# Designing an antibody Fv against UPF0342 protein gbs1446

The target is UPF0342 protein gbs1446 from Streptococcus agalactiae serotype III.

Target sequence: MANVYDLANELERAVRALPEYQAVLTAKAAIENDADAQVLWQDFLAAQSKVQEMMQSGQMPSQEEQDEMSKLGEKIESNDLLKVYFDHQQRLSVYMSDIEKIVFAPMQDLM

Starting Fv, numbered sequentially along each chain: VH: QVQLQESGPGLVKPSETLSLTCTVSGFSVSSASWHWVRQAPGKGLEWLGVIRKSGSIEYNTPFTSRLTISVDTSKNQFSLKLSSVTAADTAVYYCARQSGGRQLHWGQGTLVTVSS VL: EIVLTQSPDFQSVTPKEKVTITCRASQSVLGLLHWYQQKPDQSPKLLIKHASDLQSGIPSRFSGSGSGTDFTLTINSLEAEDAATYYCQQSISAPFTFGQGTKLEIK

Modelled complex:
Amino acid sequence: MANVYDLANELERAVRALPEYQAVLTAKAAIENDADAQVLWQDFLAAQSKVQEMMQSGQMPSQEEQDEMSKLGEKIESNDLLKVYFDHQQRLSVYMSDIEKIVFAPMQDLM
Amino acid sequence: QVQLQESGPGLVKPSETLSLTCTVSGFSVSSASWHWVRQAPGKGLEWLGVIRKSGSIEYNTPFTSRLTISVDTSKNQFSLKLSSVTAADTAVYYCARQSGGRQLHWGQGTLVTVSS
Amino acid sequence: EIVLTQSPDFQSVTPKEKVTITCRASQSVLGLLHWYQQKPDQSPKLLIKHASDLQSGIPSRFSGSGSGTDFTLTINSLEAEDAATYYCQQSISAPFTFGQGTKLEIK
Repeated sequence: MANVYDLANELERAVRALPEYQAVLTAKAAIENDADAQVLWQDFLAAQSKVQEMMQSGQMPSQEEQDEMSKLGEKIESNDLLKVYFDHQQRLSVYMSDIEKIVFAPMQDLM
Repeated sequence: QVQLQESGPGLVKPSETLSLTCTVSGFSVSSASWHWVRQAPGKGLEWLGVIRKSGSIEYNTPFTSRLTISVDTSKNQFSLKLSSVTAADTAVYYCARQSGGRQLHWGQGTLVTVSS
Repeated sequence: EIVLTQSPDFQSVTPKEKVTITCRASQSVLGLLHWYQQKPDQSPKLLIKHASDLQSGIPSRFSGSGSGTDFTLTINSLEAEDAATYYCQQSISAPFTFGQGTKLEIK
């Protein structure tokens, strides 16, 4: 019987072999190799960082900021590389959340 | 409605430069990515290159030393130059617009014959 | 570069019959695979985008399926006007590549 660390390493390898993990890697590589998609990707990252800073400081976005975010969202939805990336990422995130619950269940029993 | 029309000489001598222009109607040339594709008589489709909305250009590997793609925003056109042509460059040349879904919307095509 | 291989290269078919054309990619293109129809002396015309999405104005007898590496174009009841050469094209990465084409003729 493998020890706990061996099982954790097996889980990591199994996650990397998931079709959804491989699809996210494929989509990420496609975005990185497309200059137009890369511009949208950087805009998305900047917007995400700005929203996180606002939430941490308790600020609400202005109407102008809301309009800019909405326009960016429309551009992202119209770009097939970003759409494919987020679609697969969402499915992978659900899978990872399920795995986290299983792994963390023993800790809940100690409460 | 977006329309694409290729134009240029139908006959080019070997070793000279093939030069084509695609005129865009109903859409700004600065707002999309633009492709050149060719088809030799009786053969399949061969992708030549793209100029992206960002201005980034990519050529298919066999053409990197001979192919130039450019945009003229004032005329709403984009162009192709292929240097040092041979009979193997005889083909119908298509310009195409890349939609956001990354499929292509094609012009009518123009035949270019390379012959002495 | 991603190689697309179509099958068959050529098919002679009877009107009203079902036609199936396949396209196999050398590596995953996810769902970024498109189908074009080209009639003699015409430019290619988009039929299906994103493997299965029928382009506006295209008759419903055309359909597409597949993902990853294996894709199929189906013509469910062939009409005489469908005699043409059909190409698949991947758009996940440059260089954009095309299948070698499938020529359909009507018996």

All structures and binding effects described here are computed predictions, and none is an experimental measurement.

## The heavy-chain loops and CDR-L3

What does exchanging one basic residue for another, heavy K53R, do in CDR-H2?

The variant ranks about the same, so the starting design remains the current lead. Heavy Lys53 hydrogen-bonds to target Asp36 through its backbone, whereas arginine only grazes that residue. A nearby acid does not guarantee that a basic side chain will form a salt bridge.

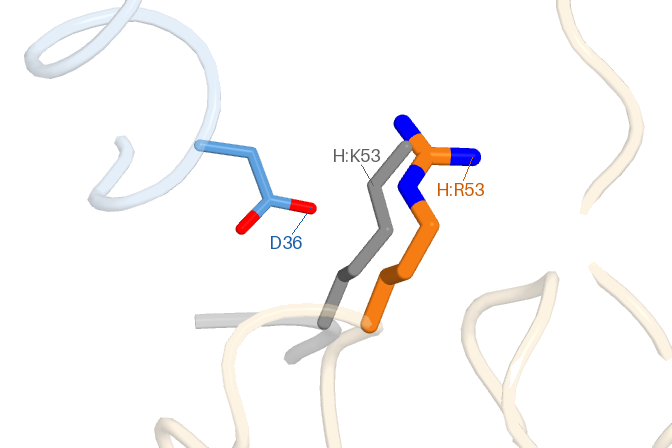
Heavy K53R beside target Asp36, with the old side chain in gray, the new one in orange and the target in blue. Throughout, dashed lines are the polar contacts of just the one model drawn; the text goes by what most predictions agree on, which may be fewer bonds.

How does the design respond to an acid in CDR-H3, heavy G100D?

The modelled interaction gets stronger, and this variant becomes the current lead. Glycine lightly touches target Ser78, Asn79 and Asp80, and aspartate only brushes Ser78 and Asp80. Light Leu32 and His50 also stop packing against target Asp80, so the contacts do not explain the gain.

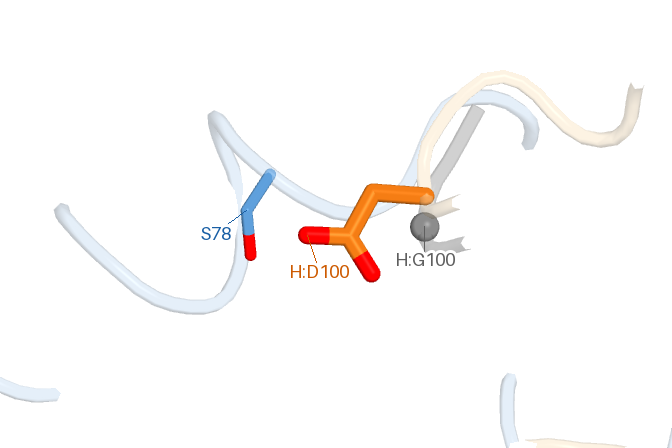
Heavy G100D near target Ser78.

Does a somewhat larger polar residue in CDR-L3, light S93N, make a difference?

It ranks slightly better and is carried forward with heavy G100D. Serine has no consistent contact with the target, while asparagine just reaches target Ala30 and Asn33. The extra reach of the amide may account for the small gain.

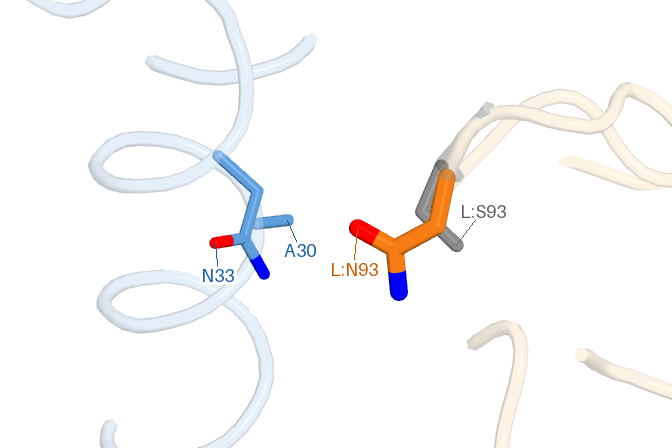
Light S93N with target Ala30 and Asn33.

What follows from putting a positive charge in CDR-H3 with heavy G101K?

Predicted binding is essentially unchanged, and glycine stays. Where glycine only skims target Asp80, lysine packs against it and forms a salt bridge, and light His50 regains its packing there. An exposed ion pair may repay little more than the cost of displacing water and ordering a flexible side chain.

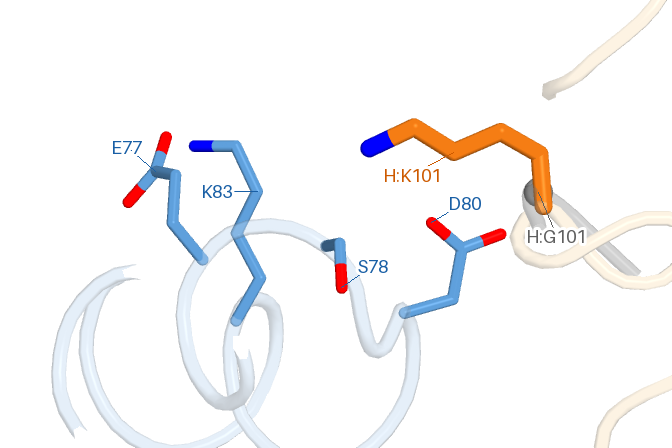
Heavy G101K with target Glu77, Ser78, Asp80 and Lys83.

What if arginines enter CDR-H1 and CDR-H3 together, as heavy S33R and G101R?

The pair ranks worse and is set aside. Heavy Ser33 only brushes target Asp36, but Arg33 forms salt bridges with target Asp34 and Asp36. Heavy Arg101 turns glycine's faint contact with target Asp80 into packing and a salt bridge, and hydrogen-bonds to the backbone of target Glu77. Heavy Asp100 and light His50 also gain contacts with Asp80. However, heavy Arg52 loses its salt bridge to target Asp34, which suggests that Arg33 competes with it for the same acid.

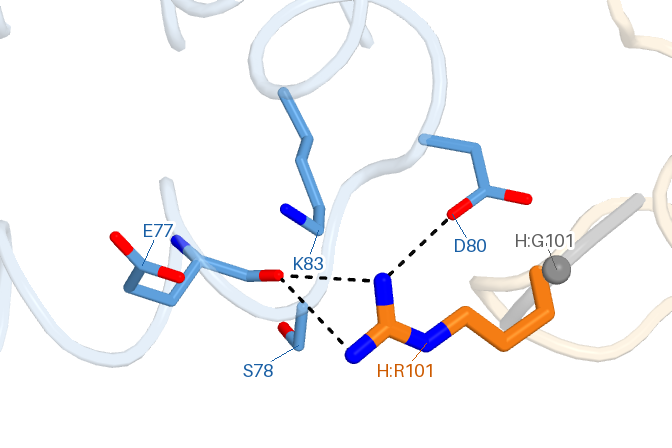
Heavy G101R, made alongside heavy S33R, with target Glu77, Ser78, Asp80 and Lys83.

How does heavy G101R fare by itself?

It ranks level with the current lead and is not kept. Arginine packs against target Ser78 and Asp80 and hydrogen-bonds to the backbones of target Glu77 and Ser78. Heavy Asp100 and light His50 again gain contacts with Asp80, while heavy Arg52 loses its packing on target Asp36. This points to heavy S33R as the liability in the preceding pair, at least in that combination.

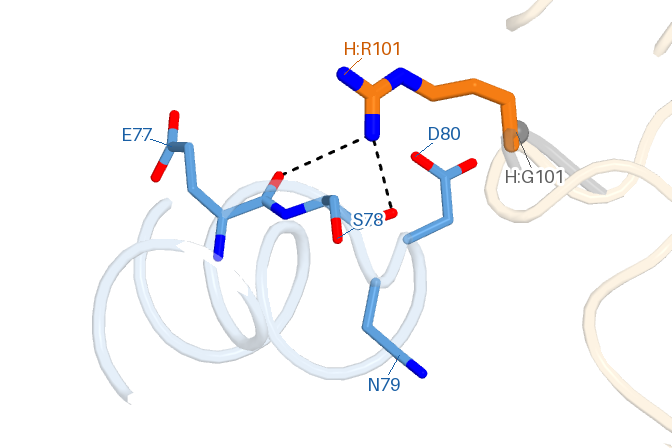
Heavy G101R with target Glu77, Ser78, Asn79 and Asp80.

## CDR-H2 and the light-chain loops

What does an aromatic ring do in CDR-H2, through heavy S54Y?

The modelled interaction holds steady, and serine is retained. Tyrosine keeps the backbone hydrogen bond to target Asp36 but replaces serine's side-chain bond with packing. Heavy Ser56 gains a hydrogen bond to Asp36 as heavy Lys53 loses its own. At target Asp80, bonds from the backbones of heavy Gly101 and Arg102 replace that from light His50. These exchanges appear to cancel.

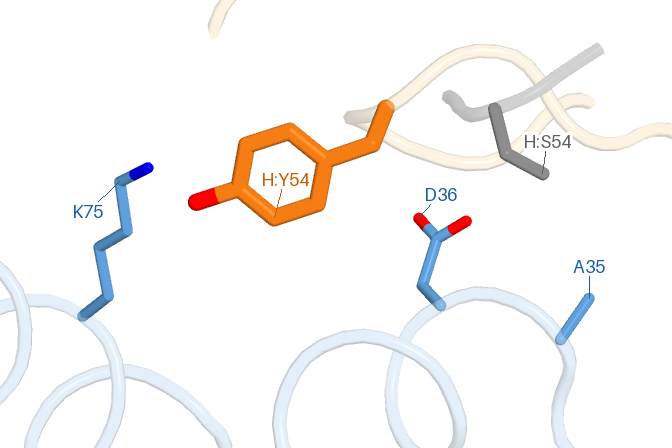
Heavy S54Y with target Ala35, Asp36 and Lys75.

Suppose a CDR-L1 leucine gives way to a polar residue of similar size, light L32N. What happens?

The variant ranks far worse and is dropped. In the current lead, light Leu32 rests only lightly against target Asp80, Leu81 and Val84, yet with asparagine the Fv cannot be placed reliably on the target. A plausible reason is that leucine covers a nonpolar patch where an amide would lack hydrogen-bond partners.

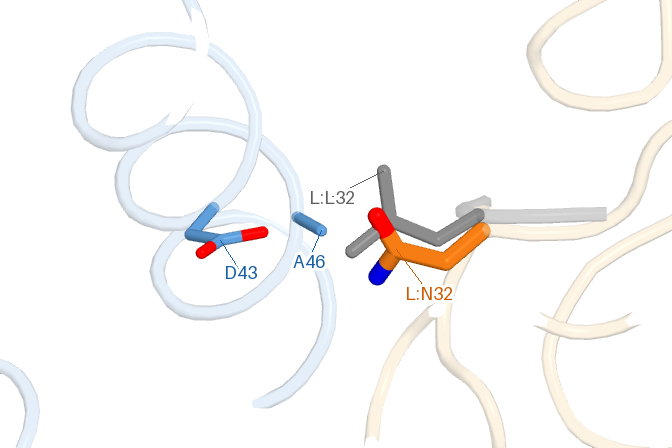
Light L32N, with the previous binder overlaid on the variant's pose and target Asp43 and Ala46 drawn.

What is the effect of trading charge for a ring with heavy R52Y?

The ranking hardly moves, so arginine stays. Heavy Arg52 forms a salt bridge with target Asp34 and packs against Asp36, whereas tyrosine lies against target Ala35 and Asp36. This salt bridge seems replaceable when packing takes its place, so its loss may be only part of the trouble with heavy S33R.

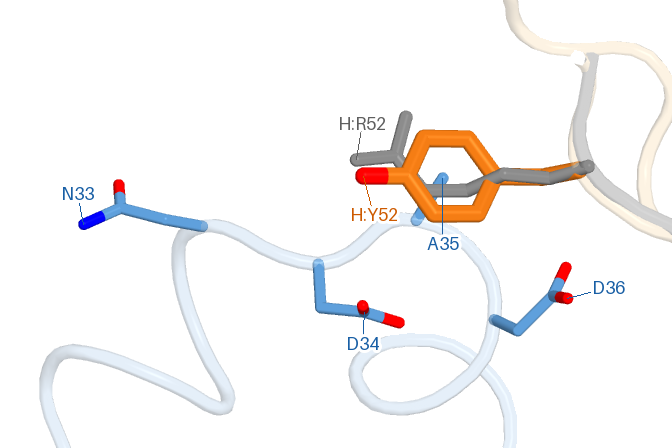
Heavy R52Y with target Asn33, Asp34, Ala35 and Asp36.

What comes of combining light Q55E in CDR-L2 with the reversion light N93S?

Together they leave predicted binding about where it was, and neither is adopted. Light position 55 makes no lasting target contact as glutamine or glutamate, and light Ser93 gives up asparagine's faint touch on target Ala30 and Asn33. This fits the earlier benefit of asparagine being marginal.

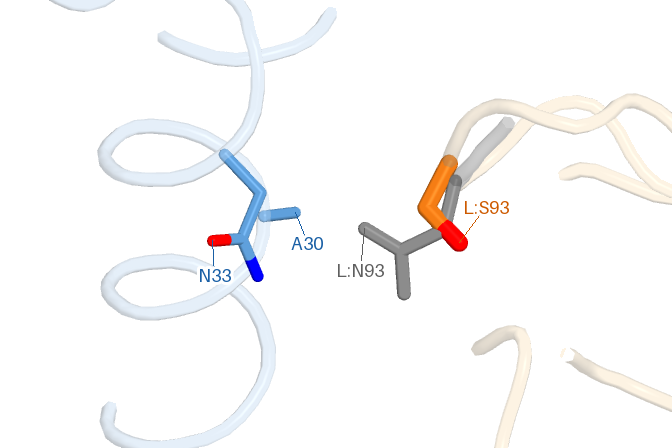
Light N93S, made alongside light Q55E, with target Ala30 and Asn33.

And what does light Q55E do alone?

It ranks about the same, leaving the current lead in place. Neither the amide nor the acid engages the target consistently, so there is little sign that this substitution masks a substantial effect of light N93S in the pair.

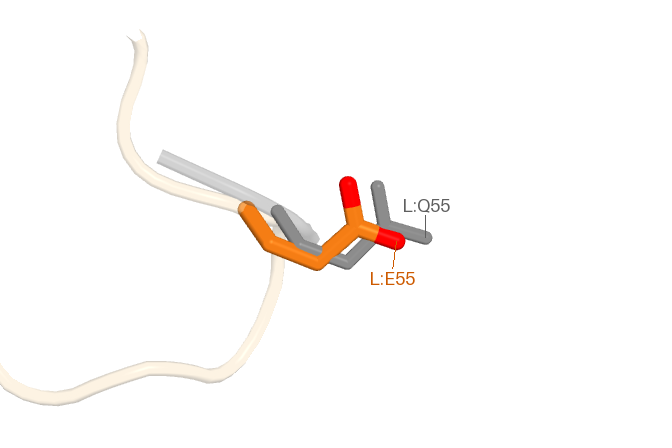
Light Q55E, with no target residue near enough to draw.

How does heavy K53R behave now that heavy G100D and light S93N are present?

This time it is expected to hurt, and lysine stays. Both residues make the backbone hydrogen bond to target Asp36, so the contacts offer no explanation. A substitution that is neutral in one background need not remain so in another.

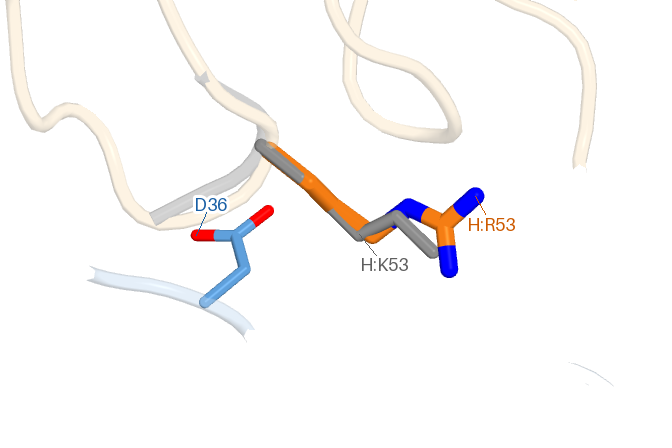
Heavy K53R next to target Asp36.

What happens when light L30W enlarges a hydrophobic side chain in CDR-L1?

The variant is predicted to bind far more weakly and is discarded. Light Leu30 nestles against Ala23, Thr26 and Ala27 on a target helix, but tryptophan yields no trustworthy arrangement of the complex. These small residues probably let the loop approach closely, leaving room for leucine but too little for an indole ring.

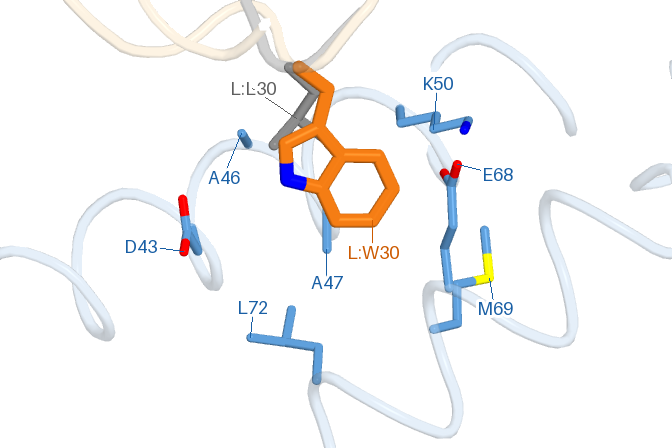
Light L30W, with the previous binder overlaid on the variant's pose and target residues including Asp43, Ala46, Lys50 and Met69 drawn.

## CDR-H3 and the surrounding loops

What does reversing a charge with heavy D100K do?

The modelled interaction is about as strong as before, and aspartate is kept. Lysine grazes target Ser78 and Asp80 just as aspartate does, although heavy Arg52 loses its contacts with target Asp34 and Asp36. Negative charge is therefore unlikely to be the reason that heavy G100D ranks better than the start.

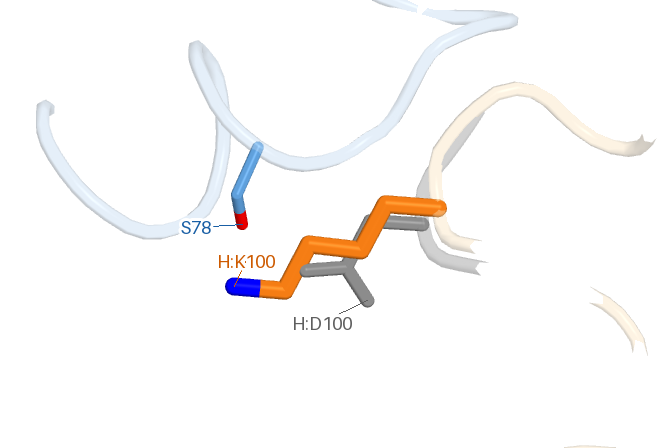
Heavy D100K near target Ser78.

How do adjacent tyrosines in CDR-H3, heavy G101Y and R102Y, affect the design?

They rank far worse and are not carried forward. Heavy Gly101 only skims target Asp80, but heavy Arg102 forms a salt bridge with target Asp34 and packs against Asp80 and Leu81. With the tyrosines, the binding geometry is too uncertain to read. Losing arginine's charge and reach is a plausible cause, though crowding by either ring could contribute.

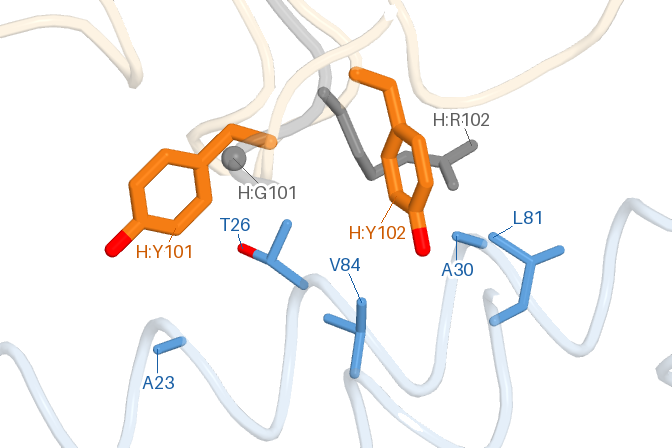
Heavy G101Y and R102Y, with the previous binder overlaid on the variant's pose and target Ala23, Thr26, Ala30, Leu81 and Val84 drawn.

What about a neutral, branched side chain, heavy D100T?

The modelled interaction gets weaker, so aspartate remains. Threonine makes the same glancing contacts with target Ser78 and Asp80. Light Leu30 gains packing on target His88 and light His50 on target Asp80, while heavy Arg52 loses it on target Asp36. These shifts do not clearly explain the result. Since aspartate and lysine both do well here and glycine and threonine less so, loop shape may matter, with glycine too flexible and threonine too restrictive.

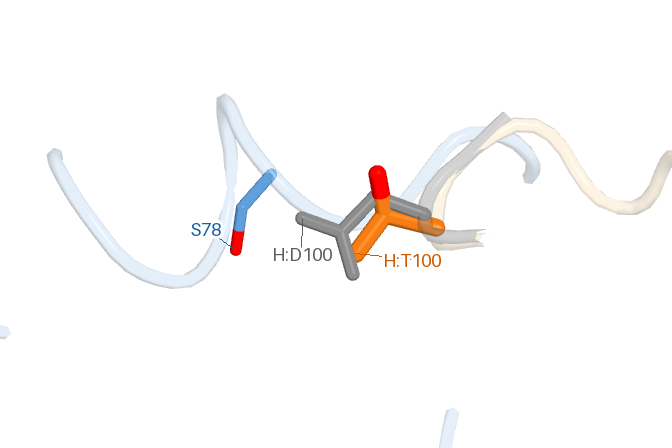
Heavy D100T near target Ser78.

What results from pairing heavy R102Y with light I92H in CDR-L3?

The pair is expected to hurt greatly and is rejected. It replaces both the arginine that spans target Asp34, Asp80 and Leu81 and the isoleucine that sits against target Ala30, and no dependable model of the complex emerges. Heavy R102Y is common to this variant and the double tyrosine, which makes it a suspect, but neither isolates it.

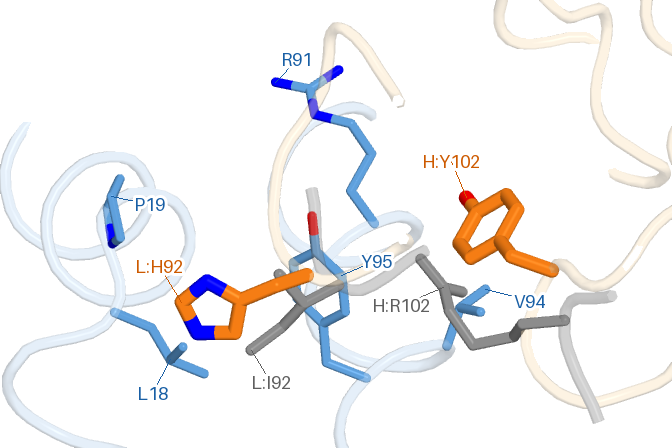
Heavy R102Y and light I92H, with the previous binder overlaid on the variant's pose and target Leu18, Pro19, Arg91, Val94 and Tyr95 drawn.

Does adding nonpolar bulk to CDR-H2 with heavy S56L change anything?

The variant ranks about even with the current lead and is not adopted. Leucine packs against target Ala35, which serine scarcely reaches. Heavy Arg52 trades packing on target Asp36 for a salt bridge, heavy Arg102 gains a salt bridge to target Asp80, and light Asn93 bonds to the backbone of target Ala30. Heavy Lys53 and Ser54 lose their backbone hydrogen bonds to Asp36, which may offset those gains.

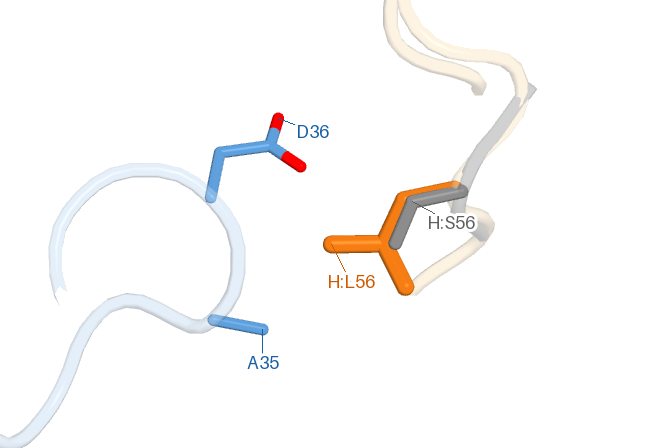
Heavy S56L, with the previous binder overlaid on the variant's pose and target Ala35 and Asp36 drawn.

What happens when glycines in CDR-H3 and CDR-L1 are replaced together, by heavy G101S and light G31E?

The variant is predicted to bind far more tightly and becomes the current lead. Heavy Ser101 only brushes target Asp80, as glycine does. Light Gly31 has no stable target contact, but glutamate packs against target Val84 and His88 and hydrogen-bonds to His88. Its methylene groups can cover nonpolar surface while its carboxylate meets the imidazole. That makes light G31E the likelier contributor, although neither substitution is tested alone and serine could act through loop shape.

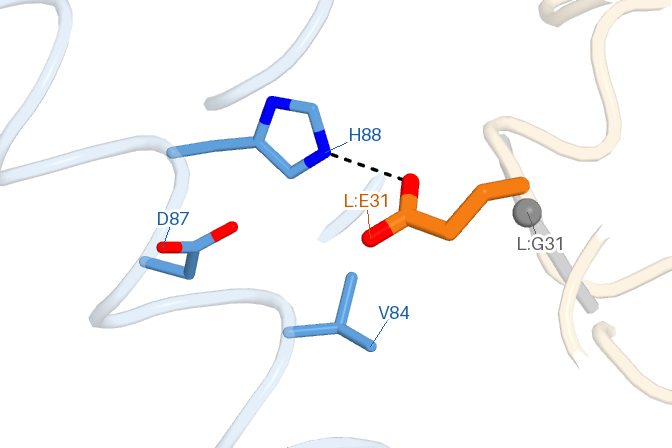
Light G31E, made alongside heavy G101S, with target Val84, Asp87 and His88.

## The whole interface

The best design overall carries heavy G100D and G101S with light G31E and S93N. It ranks far better than the start, and its interface is predicted with confidence.

Final Fv: VH: QVQLQESGPGLVKPSETLSLTCTVSGFSVSSASWHWVRQAPGKGLEWLGVIRKSGSIEYNTPFTSRLTISVDTSKNQFSLKLSSVTAADTAVYYCARQSDSRQLHWGQGTLVTVSS VL: EIVLTQSPDFQSVTPKEKVTITCRASQSVLELLHWYQQKPDQSPKLLIKHASDLQSGIPSRFSGSGSGTDFTLTINSLEAEDAATYYCQQSINAPFTFGQGTKLEIK

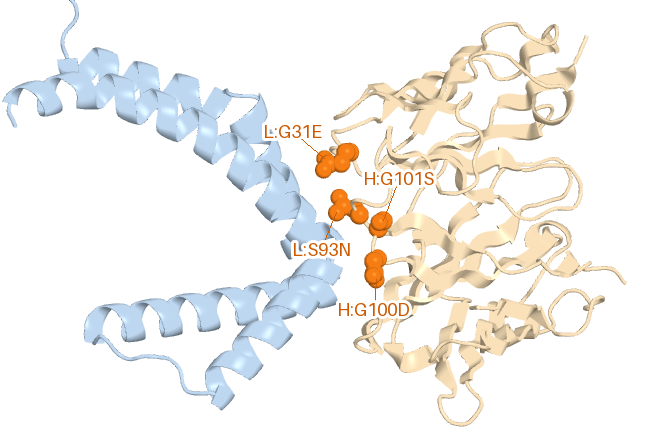
The final complex, with the target in pale blue, the binder in pale orange and side chains that differ from the start as orange spheres.

The predictions favor a binder that meets the target's aspartates with polar groups and its helical surface with medium-sized aliphatic side chains. On the acidic side, heavy Arg102 pairs with target Asp34 while lying against Asp80 and Leu81, and light His50 hydrogen-bonds to target Asp80. The backbones of heavy Lys53 and Ser54, together with the serine hydroxyl, hold target Asp36. Heavy Arg52 also pairs with Asp34, though tyrosine serves about as well.

On the helices, the favored arrangement has light Leu30 against target Ala23, Thr26 and Ala27, light Leu32 against target Val84, and light Ile92 against target Ala30. Light Glu31 extends this surface to target His88 and is strongly favored in combination with heavy Ser101. At the rim, aspartate or lysine suits heavy position 100, and asparagine has at most a slight edge at light position 93.

The predictions argue against tryptophan at light position 30, asparagine at light position 32, threonine at heavy position 100 and combinations that replace heavy Arg102 with tyrosine. They also give no reason to add positive charge simply because the site is acidic. Lysine or arginine at heavy position 101 brings no gain, arginine at heavy position 53 is neutral or harmful, and adding heavy Arg33 alongside Arg101 is expected to hurt despite its new salt bridges.